# Fitting a nanobody to a helical face of a GIY-YIG protein

How can a binder cover the greasy side chains on a helical surface without stranding the charged and polar groups between them? That is the problem posed by our target, a GIY-YIG nuclease family protein from the Terrabacteria group.

Target sequence: MDQDLHGLEATNKVDWVALAHGGGYLKVGIAQTLEWDGSDRTLGLLQAKWSTCLAFAAGGELRKLYPDHAALPWKIVLSCQSEPDERTKEFVRRAAETTRQEGGDFIIERQWEAG

Starting nanobody: QVQLVESGGGSAQPGGSLRLSCAVSGSSSLILAVGWFRQAPGKQRELVARIRVIRKTINYADSVKGRFTISRDNGWNTVYLQSNSLKPEDSAVYYCNVRAFNLYRAGAENYWGQGTQVTVSS

Here is the predicted structure of the unmutated complex.
Amino acid sequence: MDQDLHGLEATNKVDWVALAHGGGYLKVGIAQTLEWDGSDRTLGLLQAKWSTCLAFAAGGELRKLYPDHAALPWKIVLSCQSEPDERTKEFVRRAAETTRQEGGDFIIERQWEAG
Amino acid sequence: QVQLVESGGGSAQPGGSLRLSCAVSGSSSLILAVGWFRQAPGKQRELVARIRVIRKTINYADSVKGRFTISRDNGWNTVYLQSNSLKPEDSAVYYCNVRAFNLYRAGAENYWGQGTQVTVSS
Repeated sequence: MDQDLHGLEATNKVDWVALAHGGGYLKVGIAQTLEWDGSDRTLGLLQAKWSTCLAFAAGGELRKLYPDHAALPWKIVLSCQSEPDERTKEFVRRAAETTRQEGGDFIIERQWEAG
Repeated sequence: QVQLVESGGGSAQPGGSLRLSCAVSGSSSLILAVGWFRQAPGKQRELVARIRVIRKTINYADSVKGRFTISRDNGWNTVYLQSNSLKPEDSAVYYCNVRAFNLYRAGAENYWGQGTQVTVSS
């Protein structure tokens, strides 16, 4: 299969969807598949990926695919394997403001903390 | 960056029609909303019509419902306002507005055109 099926470089795809532990919201996941180098290239890929996830979650496709959970809140989740650089954190903060205006949220999950 | 140029304003008789256009250029941004606002002398700028791009919803001011229609081309290069059954109360400067997210700026921001005058005779 094509190595571009998920991750930051697969900007036209949603990587995964999962129900949060406790069942309180749906996660729309972005997998970290590049190092956080703070470059315009990496951030451009993250922005494109985030916009794909936003359209999927806020635009109706998430609810069509998961109708039994259509009433649940949703969050876009940046699933990090390492701590993001400051520039990436600022991007997520600003994008989260926009995501909340579209009815969801955008958060960082640090996989090394969740165990 | 995002640049907006309005056209199509002018004078109309009561009951007449005008079609406003807004050319959108310079967009390397995620477009979140497009719309039209208007401002009459001595009044605050007010929303006329807006498309929320991601949610695919359209909102109109109560004063224009059934008379005005917002639309756009497939590429979001041009936004339109078809303004029918015009009344003297519709006289104002009409402004195109785009809300867009740009990685290299402060996130989501509003961009405004220069405005185009609509005058409906009384």

The structures are predicted, and each verdict on binding is computed from them rather than measured. Numbering is sequential along each chain, not an antibody scheme. Each variant is built on and compared with the baseline, the best design so far.

## CDR1 and CDR2 against the helices

Does L32F/G107S reduce the binder's affinity for the target?

Result: Yes, predicted affinity falls sharply. Binder L32 rests on target T98, while G107 grazes target R94. The variant yields no reliable bound structure, so neither change can be singled out.

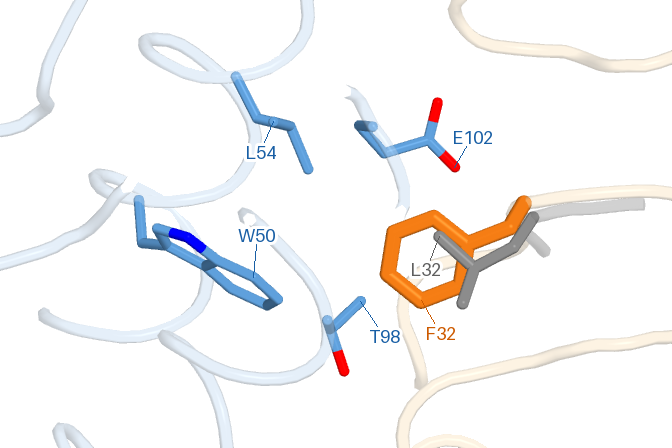
L32F near target W50, L54, T98 and E102, with the old side chain gray, the new one orange and target residues blue. These views use one predicted model apiece and draw its polar contacts as dashes; the text follows the consensus of the predictions, so the two can differ.

What happens to binding when the binder carries I54P/R55N?

Result: It probably deteriorates. Proline loses contact with target A58, though it gains a backbone hydrogen bond to G59. Short, neutral asparagine gives up R55's salt bridge and hydrogen bond to target E102, a plausible cost.

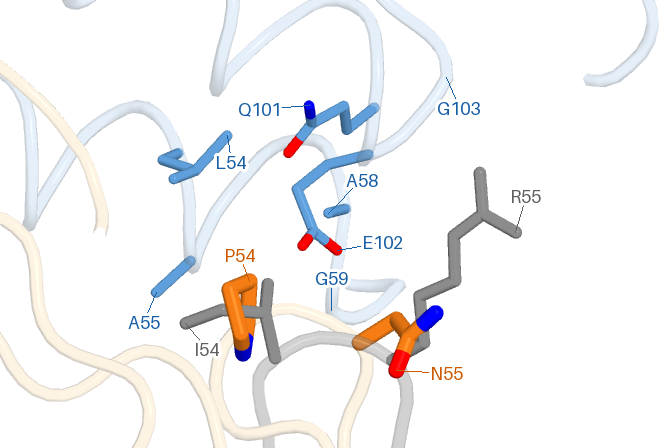
I54P/R55N near target L54, A58, G59 and E102.

Does R55G/G107D compromise binding?

Result: Yes, severely, in the prediction. Glycine leaves nothing to pair with target E102, and aspartate adds charge near target R94. With no trustworthy pose, their effects stay entangled.

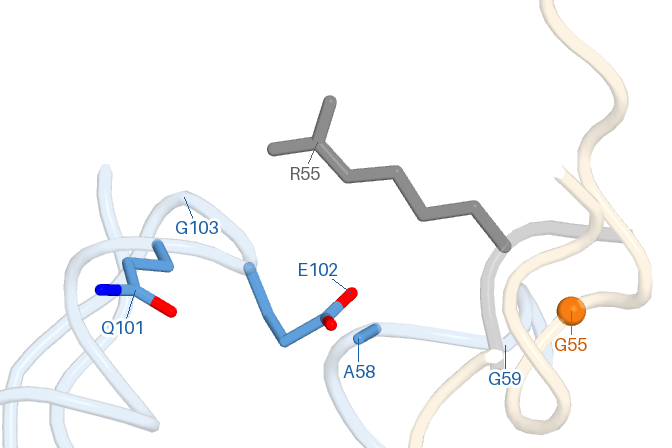
R55G near target A58, G59 and E102.

Weaker or stronger: the binder with R55D/K56F/R99L?

Result: Predicted to be much weaker, with no dependable pose. Aspartate could repel target E102, leucine cannot keep R99's hydrogen bond to target Q101, and phenylalanine adds bulk near target G59.

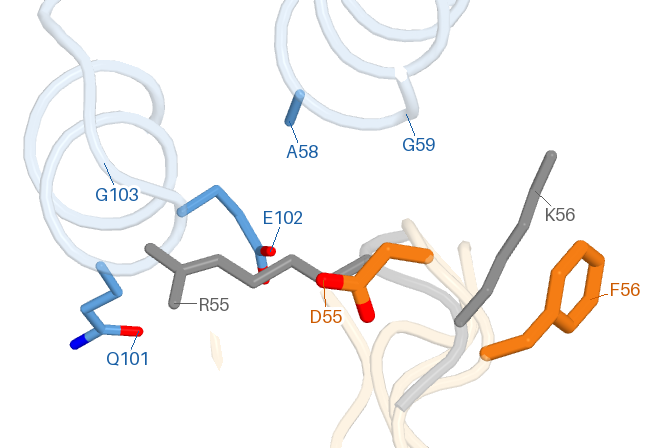
R55D/K56F laid onto the baseline pose, near target G59, Q101 and E102.

What is L30Y/R55Q likely to do to binding?

Result: Likely diminish it greatly; the placement becomes uncertain. Tyrosine may crowd target W50 and S51, where L30 sits, while glutamine removes the charge facing target E102.

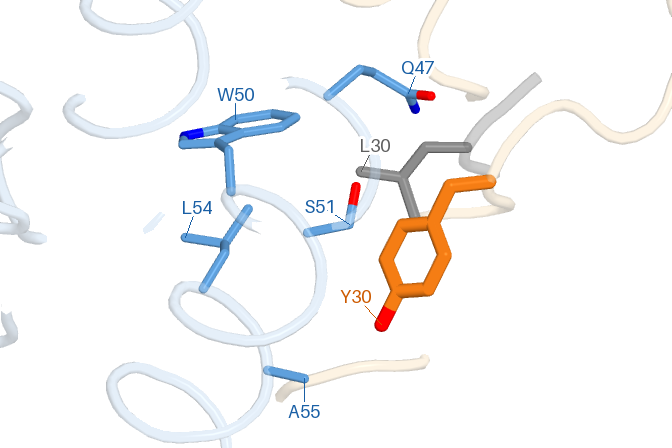
L30Y near target Q47, W50 and S51.

If we swap in L30I/R55W, does the binder hold on any differently?

Result: Yes, it is expected to lose much of its hold, and no convincing complex emerges. Isoleucine preserves leucine's greasiness, so the bulky indole facing target E102 is the likelier culprit.

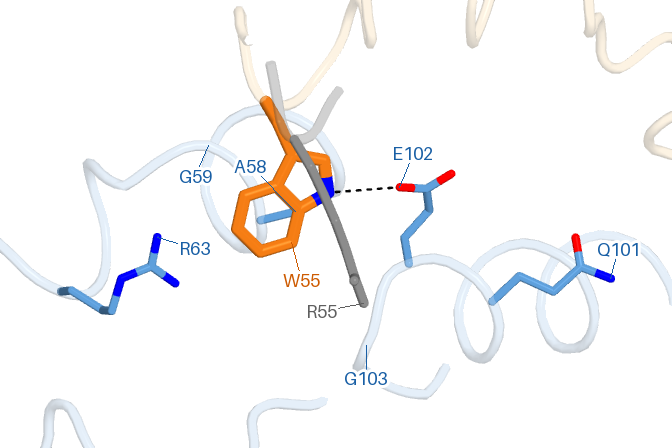
R55W near target A58, G59 and E102.

## The acidic edge and the CDR3 tip

Does A33S/R52N/A106S reduce affinity?

Result: No, predicted affinity stays about level, and the starting design remains the baseline. Unlike R52, N52 hydrogen-bonds to target E102, but binder I54 and R55 lose some packing, perhaps offsetting this. Neither serine adds a contact.

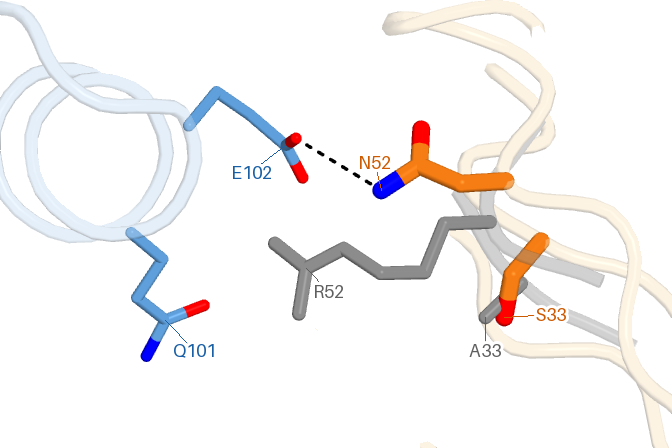
R52N/A33S with target Q101 and E102.

What happens to binding with R52N/L103F?

Result: It probably improves, and this becomes the baseline. N52 again reaches target E102, while I54 and R55 give up some contacts. F103 keeps leucine's contacts with target L43, Q47 and F91 and extends to D40 and G44. Since R52N brought no net gain in the previous variant, the broader ring is the likelier contributor.

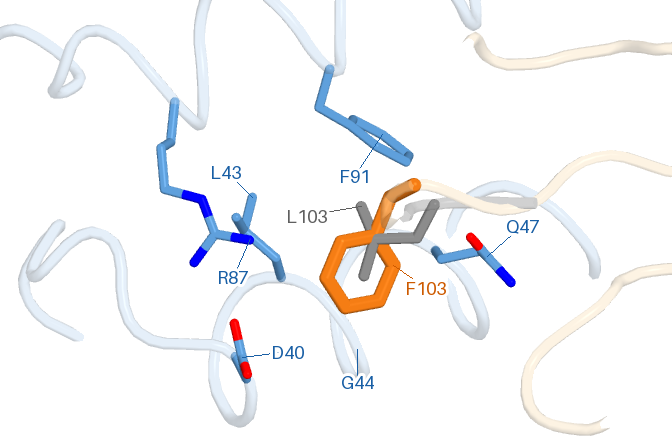
L103F among target D40, L43, G44, Q47 and F91.

Does L32R/F101I/F103L compromise binding?

Result: Yes, the modelled loss is large. Binder F101 spans target Q47, W50, F91, R94 and A95; isoleucine keeps only W50, and L103 shifts into the vacated space. R32 gains a salt bridge to target E102, but the hydrogen bonds from N52 and R99 vanish. A new ion pair apparently cannot pay for this rearrangement.

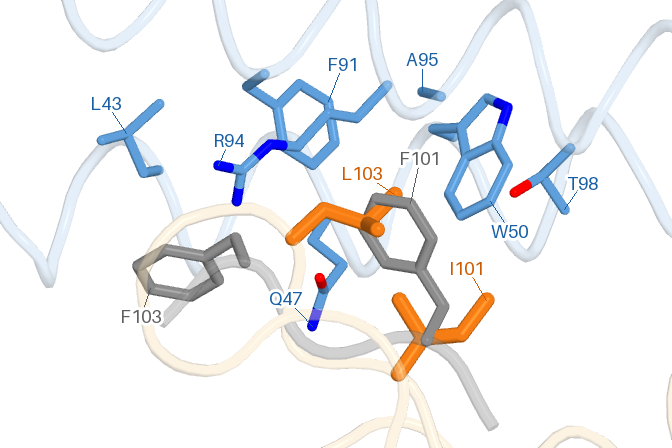
F103L/F101I near target W50, F91, R94 and A95.

Weaker or stronger: R99P/F103L?

Result: Much weaker, by prediction. Proline cannot supply R99's hydrogen bond to target Q101 and may distort CDR3. Leucine also covers less than the ring, no longer packing against target D40, G44 or Q47.

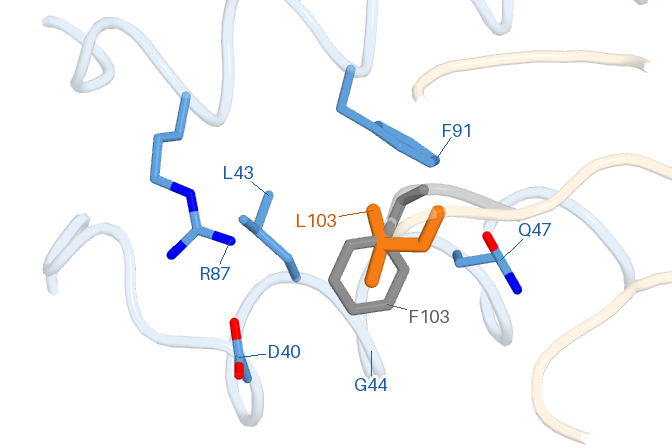
F103L near target L43, Q47 and F91.

## The loops around target Q47 and W50

What is L30S/R55W/R99T likely to do?

Result: Likely diminish binding greatly, leaving no credible pose. Three contacts are disturbed together: greasy packing on target W50 and S51, the salt bridge to E102 and the hydrogen bond to Q101.

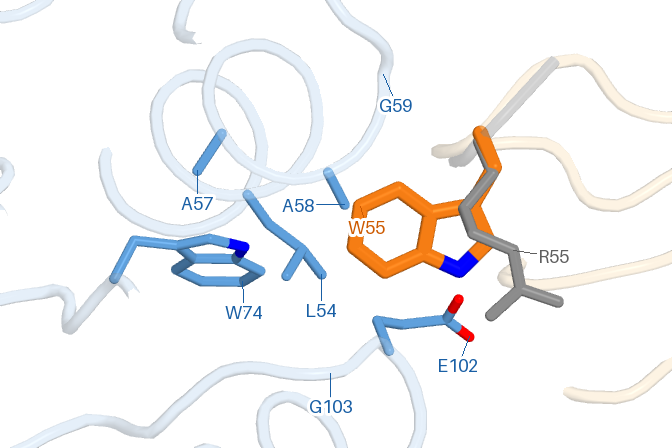
R55W laid onto the baseline pose, near target A58, G59 and E102.

With S29K/N102K/R105F, does the binder hold on differently?

Result: Yes, its computed grip weakens. Both lysines lose their predecessors' light touch on target Q47. Position 105 loses a backbone hydrogen bond to target R94, suggesting that the loop shifts.

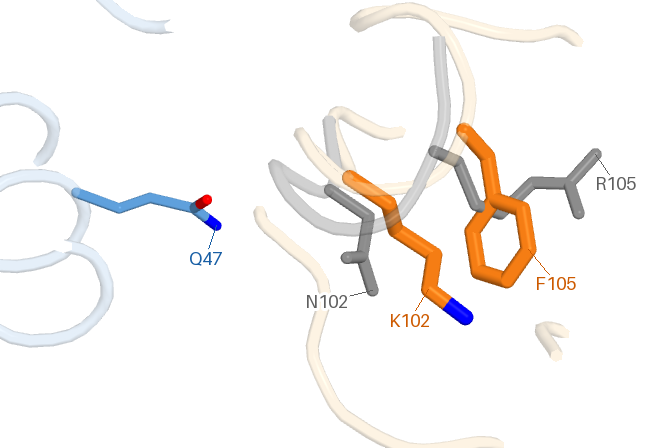
R105F/N102K with target Q47.

Does S29R/F101Y reduce affinity?

Result: Yes, the predicted drop is steep, and the pose is unreliable. Tyrosine may bury a hydroxyl among target W50, F91 and A95, although the long arginine near target Q47 could also interfere.

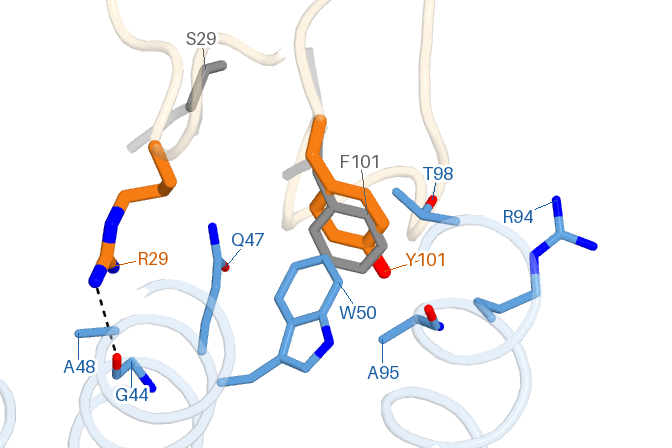
F101Y/S29R near target Q47, W50, R94 and A95.

What happens to binding with N102D/F103L?

Result: It probably deteriorates. Binder position 102 only brushes target Q47 either way, whereas leucine again gives up packing on target D40, G44 and Q47. The lost ring seems the main cost, though the added charge may matter.

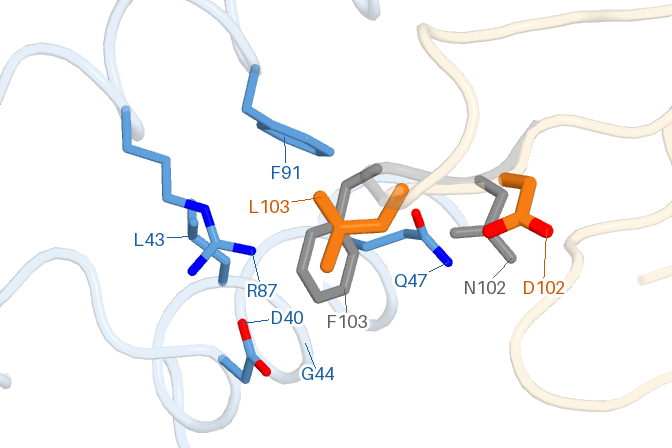
F103L/N102D near target D40, G44, Q47 and F91.

Does L30V/G107S compromise binding?

Result: No, it is predicted to strengthen it, and both changes are kept. Compact valine settles against target Q47 and S51 instead of W50 and S51. S107 still only skims target R94, but A106 now packs there. F101 and F103 lose some contacts, so the gain is not fully explained. Serine's tolerance here casts suspicion on L32F in the first variant.

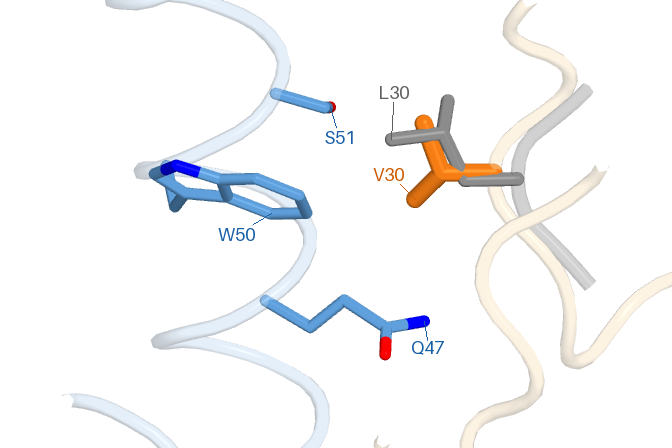
L30V beside target Q47, W50 and S51.

## The two ends of the interface

Weaker or stronger: R55Q/Y104L/A106M?

Result: Stronger, as modelled, and all three enter the baseline. Alanine packs only against target R94; long, flexible methionine lies across R87, E90, F91 and R94, adding a backbone hydrogen bond to R94. L104 stays peripheral, and F103 recovers its lost contacts. Q55 trades the salt bridge for a hydrogen bond to target E102, so a charge there is dispensable in this setting. Methionine plausibly drives the gain, but is not tested alone.

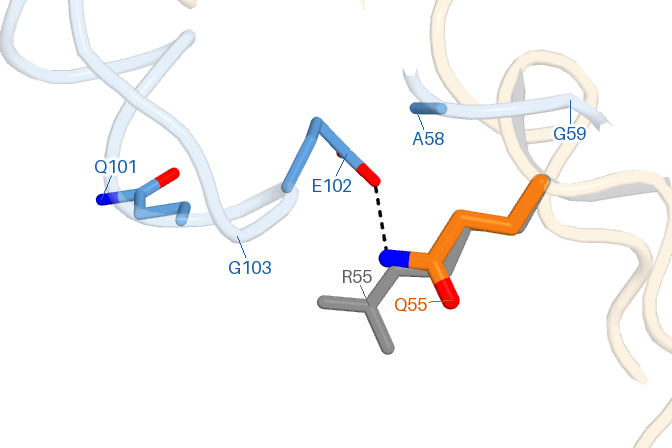
R55Q near target G59, Q101 and E102.

What is S28L/I54V likely to do to binding?

Result: Likely diminish it. Position 28 keeps its backbone hydrogen bond to target Q47, and valine still meets target L54 and E102. The cost may be indirect, since F103 loses its hydrogen bond to target Q47 and its packing on F91.

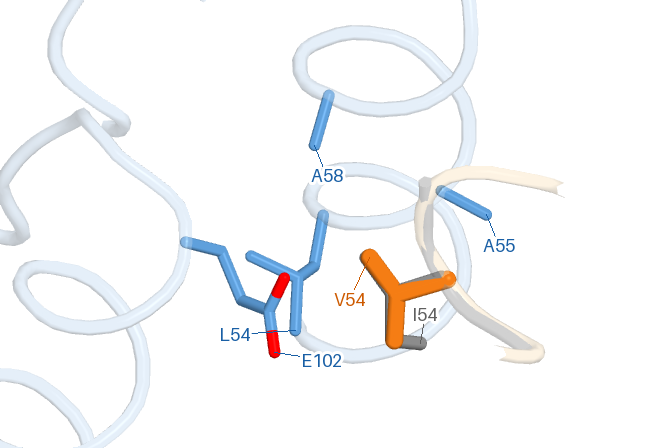
I54V near target L54, A58 and E102.

If we swap in L32M/F103L, does the hold change?

Result: Yes, it is expected to loosen. Methionine reaches target E102 as well as T98, but leucine loses target D40, G44 and the hydrogen bond to Q47. Binder V30 also slips off target W50.

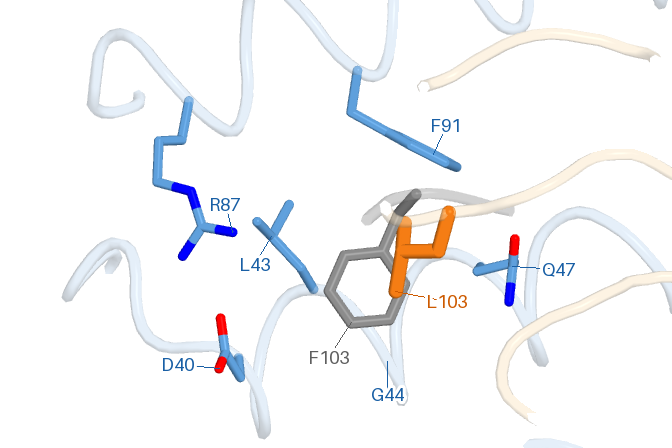
F103L near target D40, L43, G44 and Q47.

Does N52K/I54V/F101M reduce affinity?

Result: Yes, drastically in the prediction, with no secure placement. Lysine replaces an amide bonded to target E102, valine trims the side chain against target L54, and methionine removes the ring from target W50 and F91. Any could contribute.

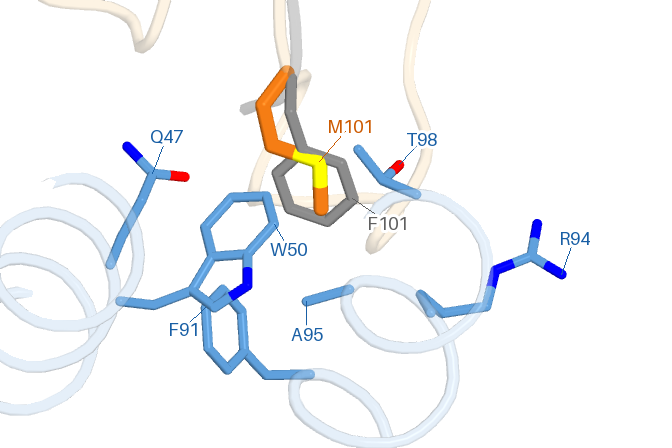
F101M laid onto the baseline pose, among target W50, F91, R94 and A95.

## What this target wants

The best design carries L30V/R52N/R55Q/L103F/Y104L/A106M/G107S. Its modelled interface is confident, and it is predicted to bind far better than the start.

Final sequence: QVQLVESGGGSAQPGGSLRLSCAVSGSSSVILAVGWFRQAPGKQRELVARINVIQKTINYADSVKGRFTISRDNGWNTVYLQSNSLKPEDSAVYYCNVRAFNFLRMSAENYWGQGTQVTVSS

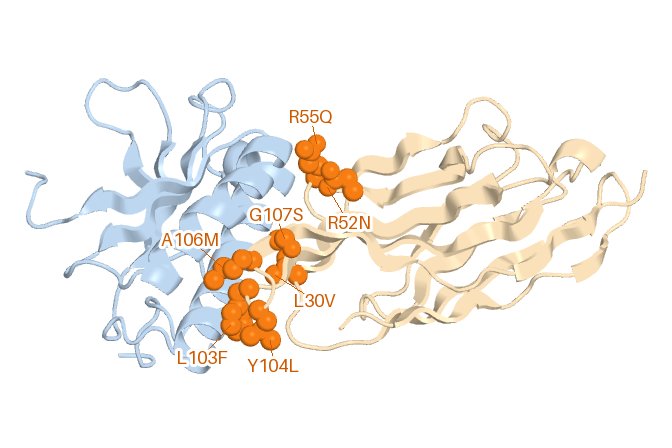
The final complex, target pale blue and binder pale orange, with side chains that differ from the start as orange spheres.

The predictions favor a hydrophobic CDR3. Binder F101 sits among target W50, F91, R94 and A95, F103 stretches from target D40 to F91, and M106 covers the target helix from R87 to R94. Backbone hydrogen bonds to target Q47 and R94 help position the loops.

Around that core, they favor modest aliphatic side chains: V30 against target Q47, W50 and S51, L32 against T98, and I54 against L54. The polar edge suits hydrogen-bond donors, with binder N52 and Q55 meeting target E102, and R99 meeting target Q101.

The predictions discourage replacing either phenylalanine, removing R99, enlarging positions 30 or 32, and putting glycine, aspartate or tryptophan at 55. Because every variant combines changes, these cautions rest on patterns rather than isolated tests.